Scientist: A glutamate on one strand of our target is modelled with hydrogen bonds from both chains of an antibody Fv. The target is ribosomal protein L19 from Ulvophyceae, possibly just one domain of it.

The target sequence: MKLSQLVKSIESDFLKKDLPAFNVGNLVNVNVLIQESNKKRLQSYQGTITSQHKAGLNSTITVRRVSKGVGVDRIFPIHSPDIQSIEVVPSKK

The starting Fv: VH: EVQLVESGGGLVQPGGSLRLSCAASGFTISGYVMHWVRQATGKGLEWVSGIYRFDFTQYPDSVKGRFTISRENAKNSLYLQMNSLRAGDTAVYYCARNLGPALYPENGMAVWGQGTTVTVSS VL: DIQMTQSPSTLSASVGDRVTITCRASQSIEWKLAWYQQKPGKAPKLLIYKASSLHSGVPSRFSGSGSGTEFTLTISSLQPDDFATYYCKQHSGPPTFGQGTKVEIK

Computed backbone of the complex, before any changes:
């Protein structure tokens, strides 16, 4: 079995199982596991999804946060072991 | 049909050990956040462990160091190893699953077993 | 730990009454709250998640509201099936439940 066939098999399982339940334009919390010197801790990054890149296990979302008038983009590889969860923030109305 | 069935409860002396099992059917256990929640007779619900994406685990201080959550994906089963048991650990223990998959869990506990009873008594 | 305090602890009501149960968090939990119903001898049942989203199959007479530190569960017209104990639970930190509110027949 070639390595490329194994990689494709793993990617196929992801595409069926782990398709995100969110879209560009959604406000999301990305919950990231942060390693501090003595403990792991969850840190939430809230922003609006501006793009998605489908690349199997390398799939990413770009989340834009506006802080004090400055827009900052952060790219999250959604299958990274550092990403614990992504939650769509409820709309107020 | 999605189901959770707990087993392994029983009578145990203080300081003893017990391992609870939770068999999952209708879904793949590794794709979801799983929890153990207990309830003493006439009392409220108490969360006692969770297992998250990539087997990250959490515990409240009341059981930390004594209880260990784990899962065996080949058997589609969740476990709670309980050591150094105390009278205050006497309860019905429920296995529970979050509503959504682990990546977007929708953190309501939507699927529950019927519970297994642990009695810690001299 | 984030403490969740429910009020009242016990509530007597008649069929058809509007019932309101309050849950307070010791610190802001944003929207990260769920409500559960439990009948004697049964496992809990999810009613509401994300503070206000109705779980599939739950009757529309149930609703949730609130954010930050104060949340309410409302039953608009109490039915015989609704006599039970209700719990809130937060997931802003490691999960914690409120102590419960028992809704009894008046």
């Amino acid at each position: 079995m070639k390595l490329s066939q194994l990689v494709k098999s793993i990617e196929s399982d992801f595409l069926k199982k782990d398709l995100p339940a969110f879209n560009v334009g959604n406000l999301v919390n990305v919950n990231v596991l942060i390693q501090e010197s003595n403990k792991k801790r969850l840190q939430s990054y809230q922003g609006t999804i501006t793009s998605q890149h489908k690349a199997g296990l390398n799939s990413t979302i770009t989340v834009r946060r506006v802080s004090k008038g400055v827009g900052v983009d952060r790219i999250f590889p959604i299958h990274s072991p550092d990403i614990q969860s992504i939650e769509v923030v409820p709309s107020k109305k | 049909e999605v189901q959770l069935v707990e087993s392994g409860g029983g009578l145990v002396q203080p300081g003893g050990s017990l391992r609870l099992s939770c068999a999952a059917s209708g879904f793949t256990i590794s794709g979801y956040v799983m929890h153990w929640v207990r309830q003493a007779t006439g009392k409220g619900l108490e969360w006692v462990s969770g297992i998250y994406r990539f087997d990250f685990t959490q515990y409240p201080d009341s059981v930390k160091g004594r209880f260990t959550i784990s899962r065996e994906n080949a058997k589609n089963s969740l476990y709670l190893q309980m050591n150094s048991l105390r009278a205050g650990d006497t309860a019905v223990y429920y296995c529970a699953r979050n509503l959504g998959p682990a990546l977007y869990p929708e953190n309501g506990m939507a699927v529950w077993g019927q519970g297994t009873t642990v009695t810690v008594s001299s | 730990d984030i403490q969740m305090t429910q009020s009242p602890s016990t509530l007597s009501a008649s069929v058809g009454d509007r019932v309101t149960i309050t849950c307070r968090a010791s610190q802001s939990i944003e929207w990260k709250l769920a409500w559960y119903q439990q009948k004697p001898g049964k496992a809990p049942k999810l009613l509401i998640y994300k503070a206000s989203s109705l779980h599939s199959g739950v009757p529309s007479r149930f609703s949730g509201s609130g954010s930050g530190t104060e949340f309410t569960l409302t039953i608009s017209s109490l039915q015989p099936d609704d006599f039970a104990t209700y719990y809130c639970k937060q997931h802003s930190g490691p999960p914690t439940f409120g102590q419960g509110t028992k809704v009894e027949i008046k």

Colleague: That is target E87, reached by heavy N107 and light H91. Numbering runs sequentially along each chain; binder residues are marked heavy or light, and the rest are the target's. Every structure and effect on binding here is a computed judgement, not a measurement.

Scientist: Does heavy R53→G + A102→V + L103→V leave affinity intact?

Colleague: No, predicted affinity drops sharply. Heavy R53 in CDR-H2 originally hydrogen-bonds to the backbone of I78 and I83. In CDR-H3, heavy L103 pairs backbones with I86, while heavy A102 only grazes the target. The candidate cannot be placed reliably; losing the arginine is a plausible cause, but it isn't isolated.

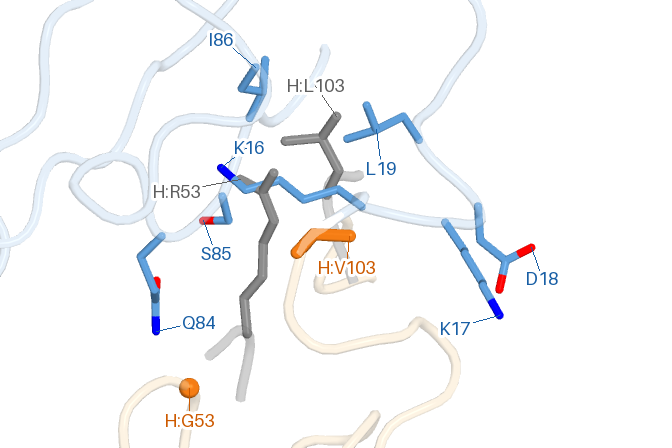
Heavy L103→V and R53→G near target D18, Q84 and I86, with old side chains gray, new ones orange and target residues blue. The close-ups each come from a single predicted structure, whose polar contacts are dashed; the text goes by what most predictions agree on, which may be fewer bonds.

Scientist: Is heavy R53→F + heavy Y104→R + light K50→R tolerated without loss of affinity?

Colleague: No, much of the predicted affinity is lost, again with no trustworthy pose. Phenylalanine cannot donate the arginine's hydrogen bonds. Heavy Y104's packing against A21 and I86 and light K50's bond to the V88 backbone are also at stake.

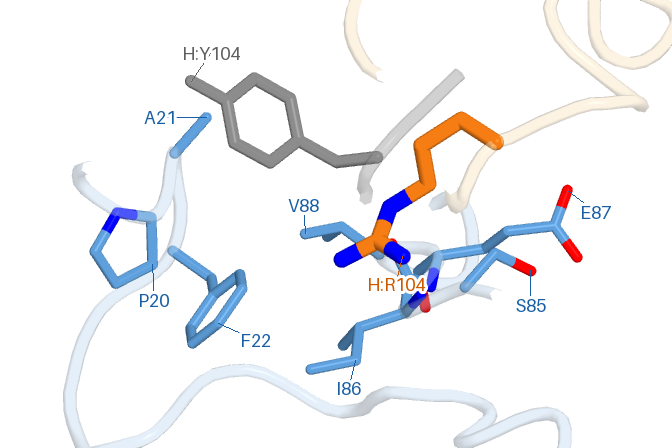
Heavy Y104→R, laid onto the earlier design's pose, near target A21, F22 and I86.

Scientist: Tell me whether the light W31→Y variant gains or loses affinity.

Colleague: It gains predicted affinity and becomes the best design so far. The CDR-L1 tryptophan rests against E87, V89 and P90. Tyrosine keeps that packing and adds hydrogen bonds to N29 and E87, so a ring with a hydroxyl seems to suit this partly polar patch.

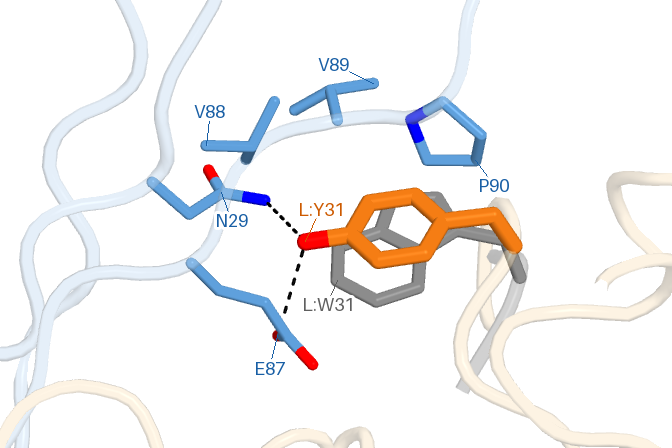
Light W31→Y beside target N29, E87, V89 and P90.

Scientist: Building on that, does heavy R53→L + Y104→F leave affinity intact?

Colleague: No, modelled affinity falls steeply, and the pose shifts. Leucine still contacts Q84 but cannot bond to the I78 and I83 backbone. Phenylalanine lacks the bond heavy Y104 now makes to the L19 backbone. Either loss could matter.

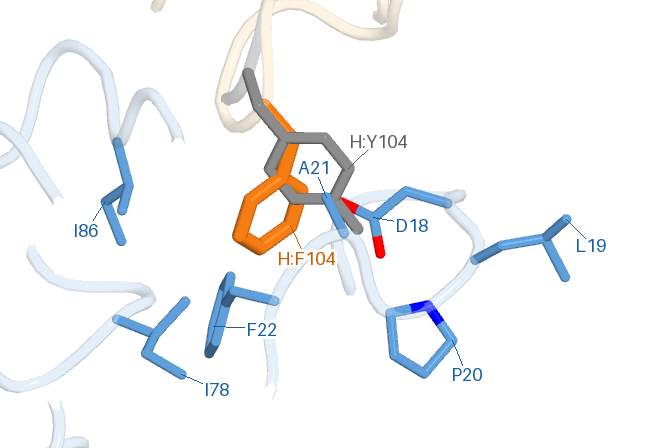
Heavy Y104→F near target D18, L19, F22 and I86.

Scientist: Is heavy S30→E tolerated?

Colleague: Yes, with predicted affinity about unchanged, so it isn't kept. The CDR-H1 serine only brushes K17, and the glutamate, despite its complementary charge, finds no lasting contact.

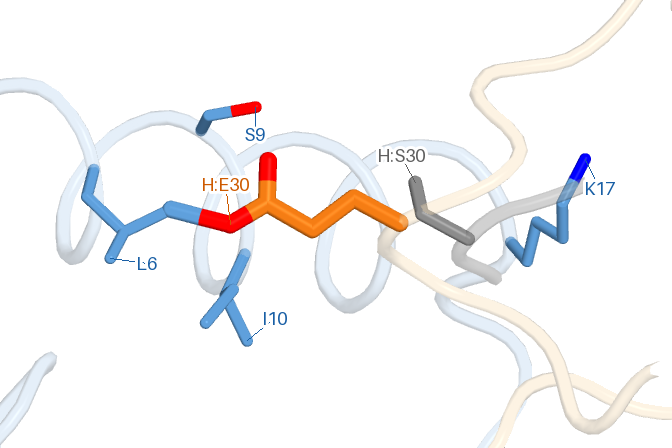
Heavy S30→E near target I10 and K17.

Scientist: Tell me whether heavy Y104→F + light Y31→S gains or loses affinity.

Colleague: It is predicted to lose a great deal. Serine gives up all of light Y31's contacts, probably being too short, and phenylalanine packs without bonding to L19. Heavy R53's bond to I78 and light K50's to V88 also disappear.

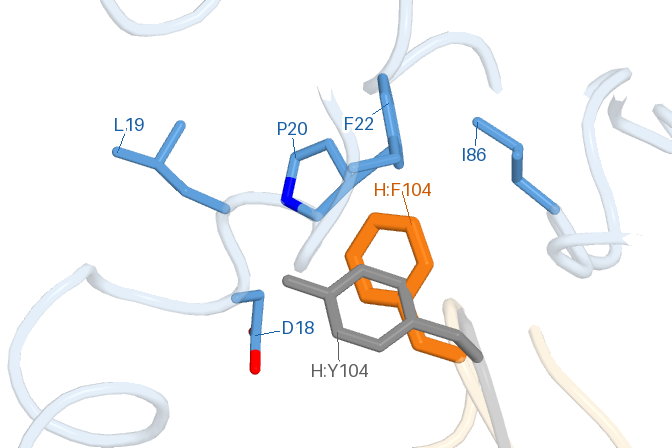
Heavy Y104→F near target L19, P20 and F22, with the old binder laid onto the new pose.

Scientist: Does heavy P101→A + Y104→S leave affinity unchanged?

Colleague: No, predicted affinity actually increases, and both substitutions carry forward. The tyrosine lies along L19 through F22; serine instead hydrogen-bonds to the backbone of A21 and I86, bridging loop and strand. Heavy 101 hardly meets the target either way, though removing proline may let CDR-H3 settle differently, so the credit cannot be divided. Heavy F54 also gains contact with F14.

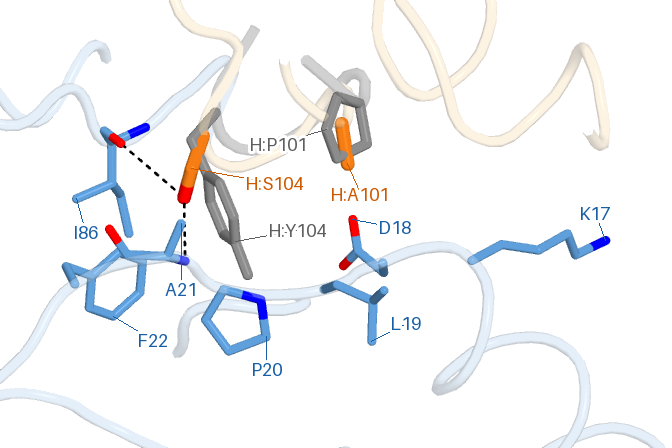
Heavy P101→A + Y104→S near target L19, A21 and I86.

Scientist: Is light K50→R tolerated without loss of affinity?

Colleague: No, computed affinity is lower. The CDR-L2 lysine lies against E87 and P90 and bonds to the V88 backbone, whereas arginine retains only P90. Their charge is the same, so fit probably makes the difference.

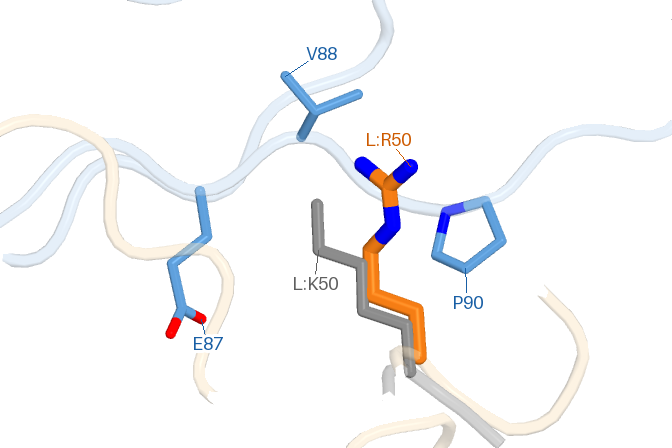
Light K50→R beside target E87, V88 and P90.

Scientist: Tell me whether heavy F56→W + light P95→I gains or loses affinity.

Colleague: Neither; predicted affinity is about the same, and the pair is set aside. The larger CDR-H2 ring extends its packing from L33 to L42 and Q84 without evident benefit. Light 95, in CDR-L3, has no steady contact before or after.

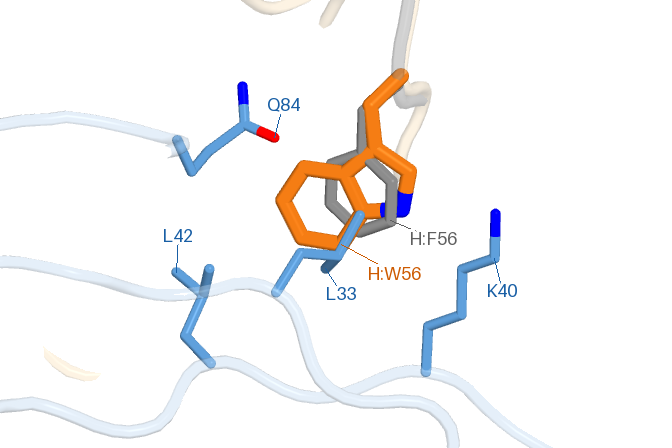
Heavy F56→W near target L33, L42 and Q84.

Scientist: Does heavy F56→W + N98→I leave affinity intact?

Colleague: Yes, modelled affinity is intact, though the best design so far stays. Tryptophan again covers L33, L42 and Q84, while neither residue at heavy 98, in CDR-H3, engages the target. Elsewhere, gains and losses may cancel: light E30 bonds to Q46, but heavy F54 leaves F14.

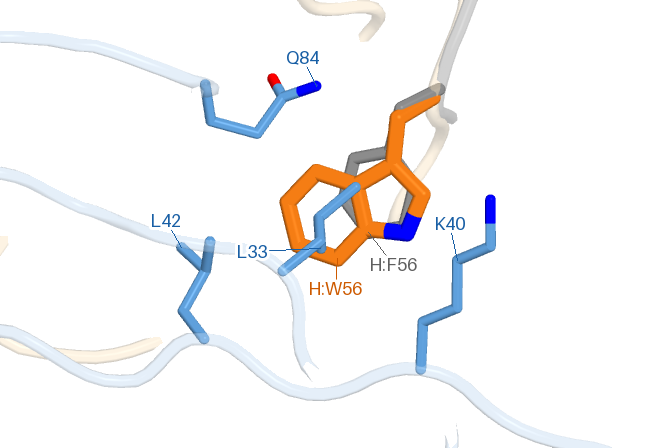
Heavy F56→W with target L33, K40, L42 and Q84.

Scientist: Is heavy S30→E + F56→W + N98→I tolerated?

Colleague: Yes, and predicted affinity even improves, so all three join the best design so far. The tryptophan packs as before and the isoleucine stays clear, but heavy E30 now forms a salt bridge with K17. Only that glutamate separates this candidate from the previous one, so it appears to tip the balance. It was neutral alone in an earlier design, suggesting that its benefit depends on the surrounding sequence.

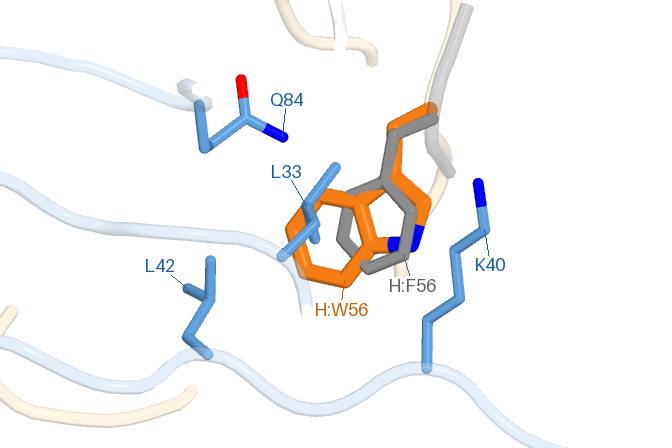
Heavy F56→W beside target L33, L42 and Q84.

Scientist: Tell me whether heavy S104→R gains or loses affinity.

Colleague: It loses predicted affinity. Serine now bonds to the backbone of L19 and A21. Arginine keeps the A21 bond and reaches V88, but drops L19. Its bulk may unsettle the fit, since heavy R53 also loses a bond to the S80 backbone.

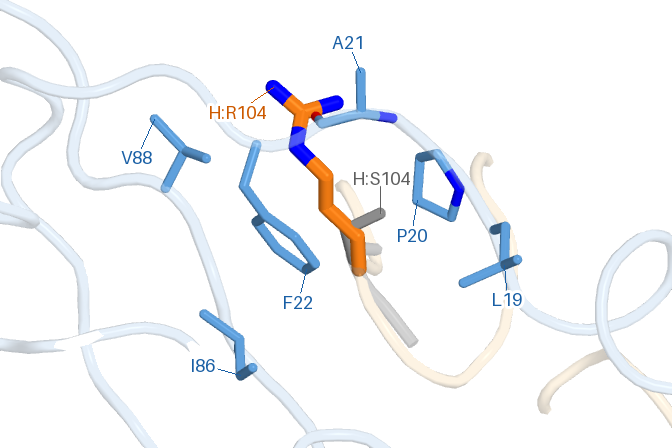
Heavy S104→R near target L19, A21 and V88.

Scientist: Does heavy A102→Y + heavy S104→T + light Y31→H leave affinity intact?

Colleague: No, a large drop is predicted. The new tyrosine, like the alanine, only skims the target. Threonine loses the serine's bonds to the loop backbone, and histidine keeps V89 and P90 but not the bonds to N29 and E87. A new salt bridge from light K32 to E87 evidently doesn't compensate.

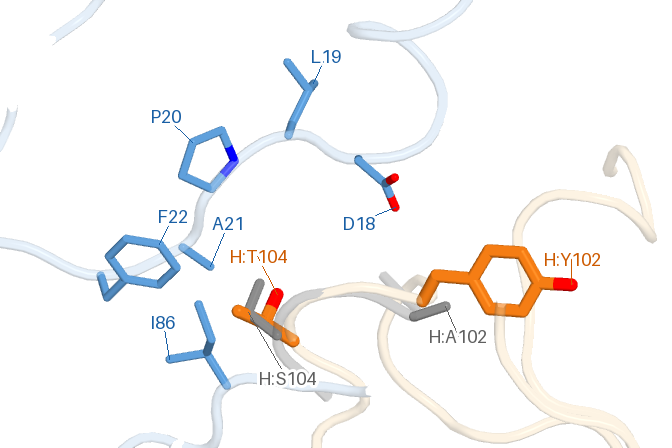
Heavy S104→T and A102→Y near target D18, L19, A21 and F22.

Scientist: Is heavy L103→N + P105→I tolerated without loss of affinity?

Colleague: No, the predicted loss is large. Heavy L103 nestles among D18, L19, P20, I78 and I86. Asparagine keeps the backbone pairing and bonds to the D18 backbone, but stops packing against both isoleucines, likely a poor trade in a mostly hydrophobic pocket. Heavy I105 adds Q84 to the proline's S85 contact, and heavy E30's salt bridge breaks.

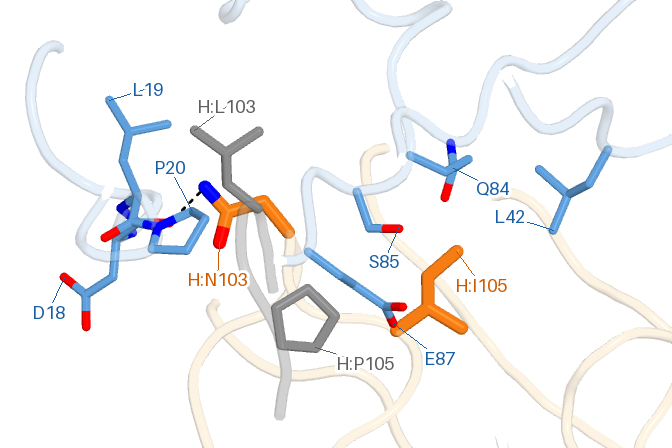
Heavy L103→N + P105→I near target D18, L19, Q84 and S85.

Scientist: Tell me whether heavy L103→Y + P105→L gains or loses affinity.

Colleague: It loses heavily in the prediction. Tyrosine retains most pocket contacts and bonds to the I78 backbone, while heavy L105 touches E87 as well as S85, so local contacts don't explain it. Heavy R53 loses its own I78 bond, however, hinting at competition.

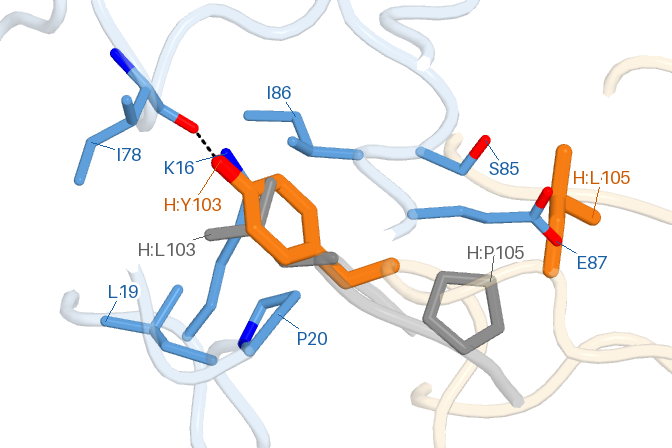
Heavy L103→Y + P105→L near target I78, S85, I86 and E87.

Scientist: Does heavy L103→R leave affinity intact?

Colleague: No, computed affinity plunges. Backbone pairing with I86 survives, but packing against P20, I78 and I86 goes, as does heavy R53's bond to I78. This isolates the leucine's value and suggests a long, charged side chain fits the pocket poorly.

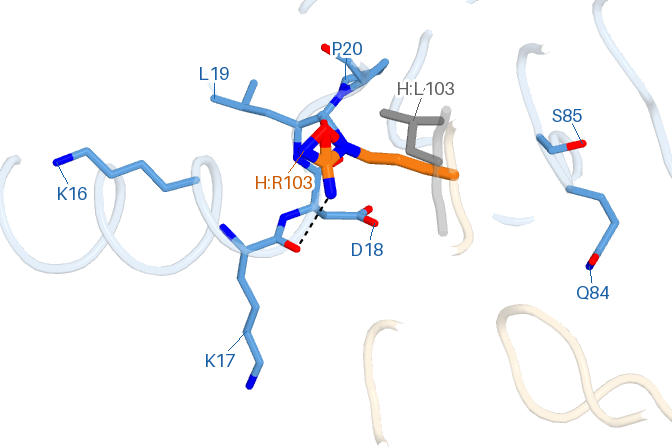
Heavy L103→R near target D18, L19 and P20.

Scientist: Is heavy Y52→R + W56→F tolerated?

Colleague: No, predicted affinity falls. Heavy Y52 in CDR-H2 leans on Q84, which arginine scarcely reaches, and phenylalanine keeps L33 and Q84 but loses L42. Thinner packing is a likely cause, though neither substitution is isolated.

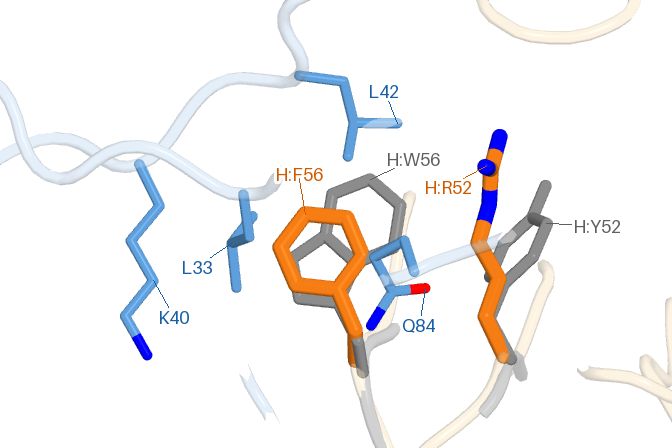
Heavy Y52→R + W56→F near target L33, L42 and Q84.

Scientist: Which design is best overall?

Colleague: The one carrying light W31→Y and heavy S30→E + F56→W + N98→I + P101→A + Y104→S. It is predicted to bind far better than the start, with a confidently modelled interface.

Its sequence: VH: EVQLVESGGGLVQPGGSLRLSCAASGFTIEGYVMHWVRQATGKGLEWVSGIYRFDWTQYPDSVKGRFTISRENAKNSLYLQMNSLRAGDTAVYYCARILGAALSPENGMAVWGQGTTVTVSS VL: DIQMTQSPSTLSASVGDRVTITCRASQSIEYKLAWYQQKPGKAPKLLIYKASSLHSGVPSRFSGSGSGTEFTLTISSLQPDDFATYYCKQHSGPPTFGQGTKVEIK

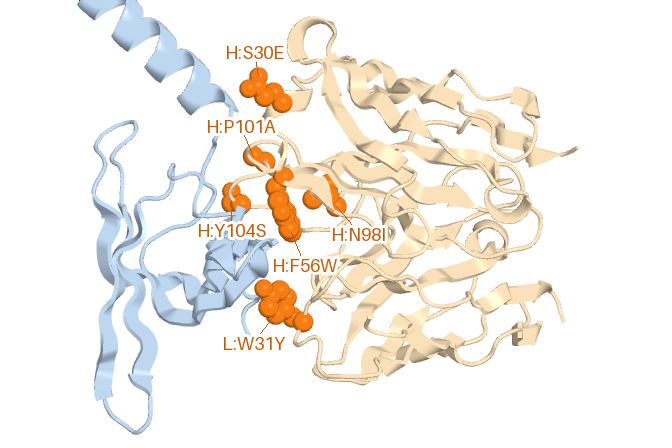
The final complex, with the target pale blue, the binder pale orange and side chains that differ from the start as orange spheres.

Scientist: What does this target want from a binder?

Colleague: The predictions favor hydrogen bonds to its exposed backbone around a hydrophobic anchor. That means leucine at heavy 103, packed among L19, P20, I78 and I86; arginine at heavy 53, bonding to the backbone between I78 and I83; a small serine at heavy 104 against the L19 to F22 loop; and lysine at light 50 for V88. Tyrosine at light 31 joins heavy N107 and light H91 around E87. Aromatics at heavy 52, 54 and 56 supply packing, and glutamate at heavy 30 can pair with K17 in this setting.

They disfavor charge at heavy 103, arginine at heavy 104 or light 50 and, judging only from combined substitutions, replacing heavy R53, shrinking light Y31 or putting asparagine or tyrosine in the leucine's pocket.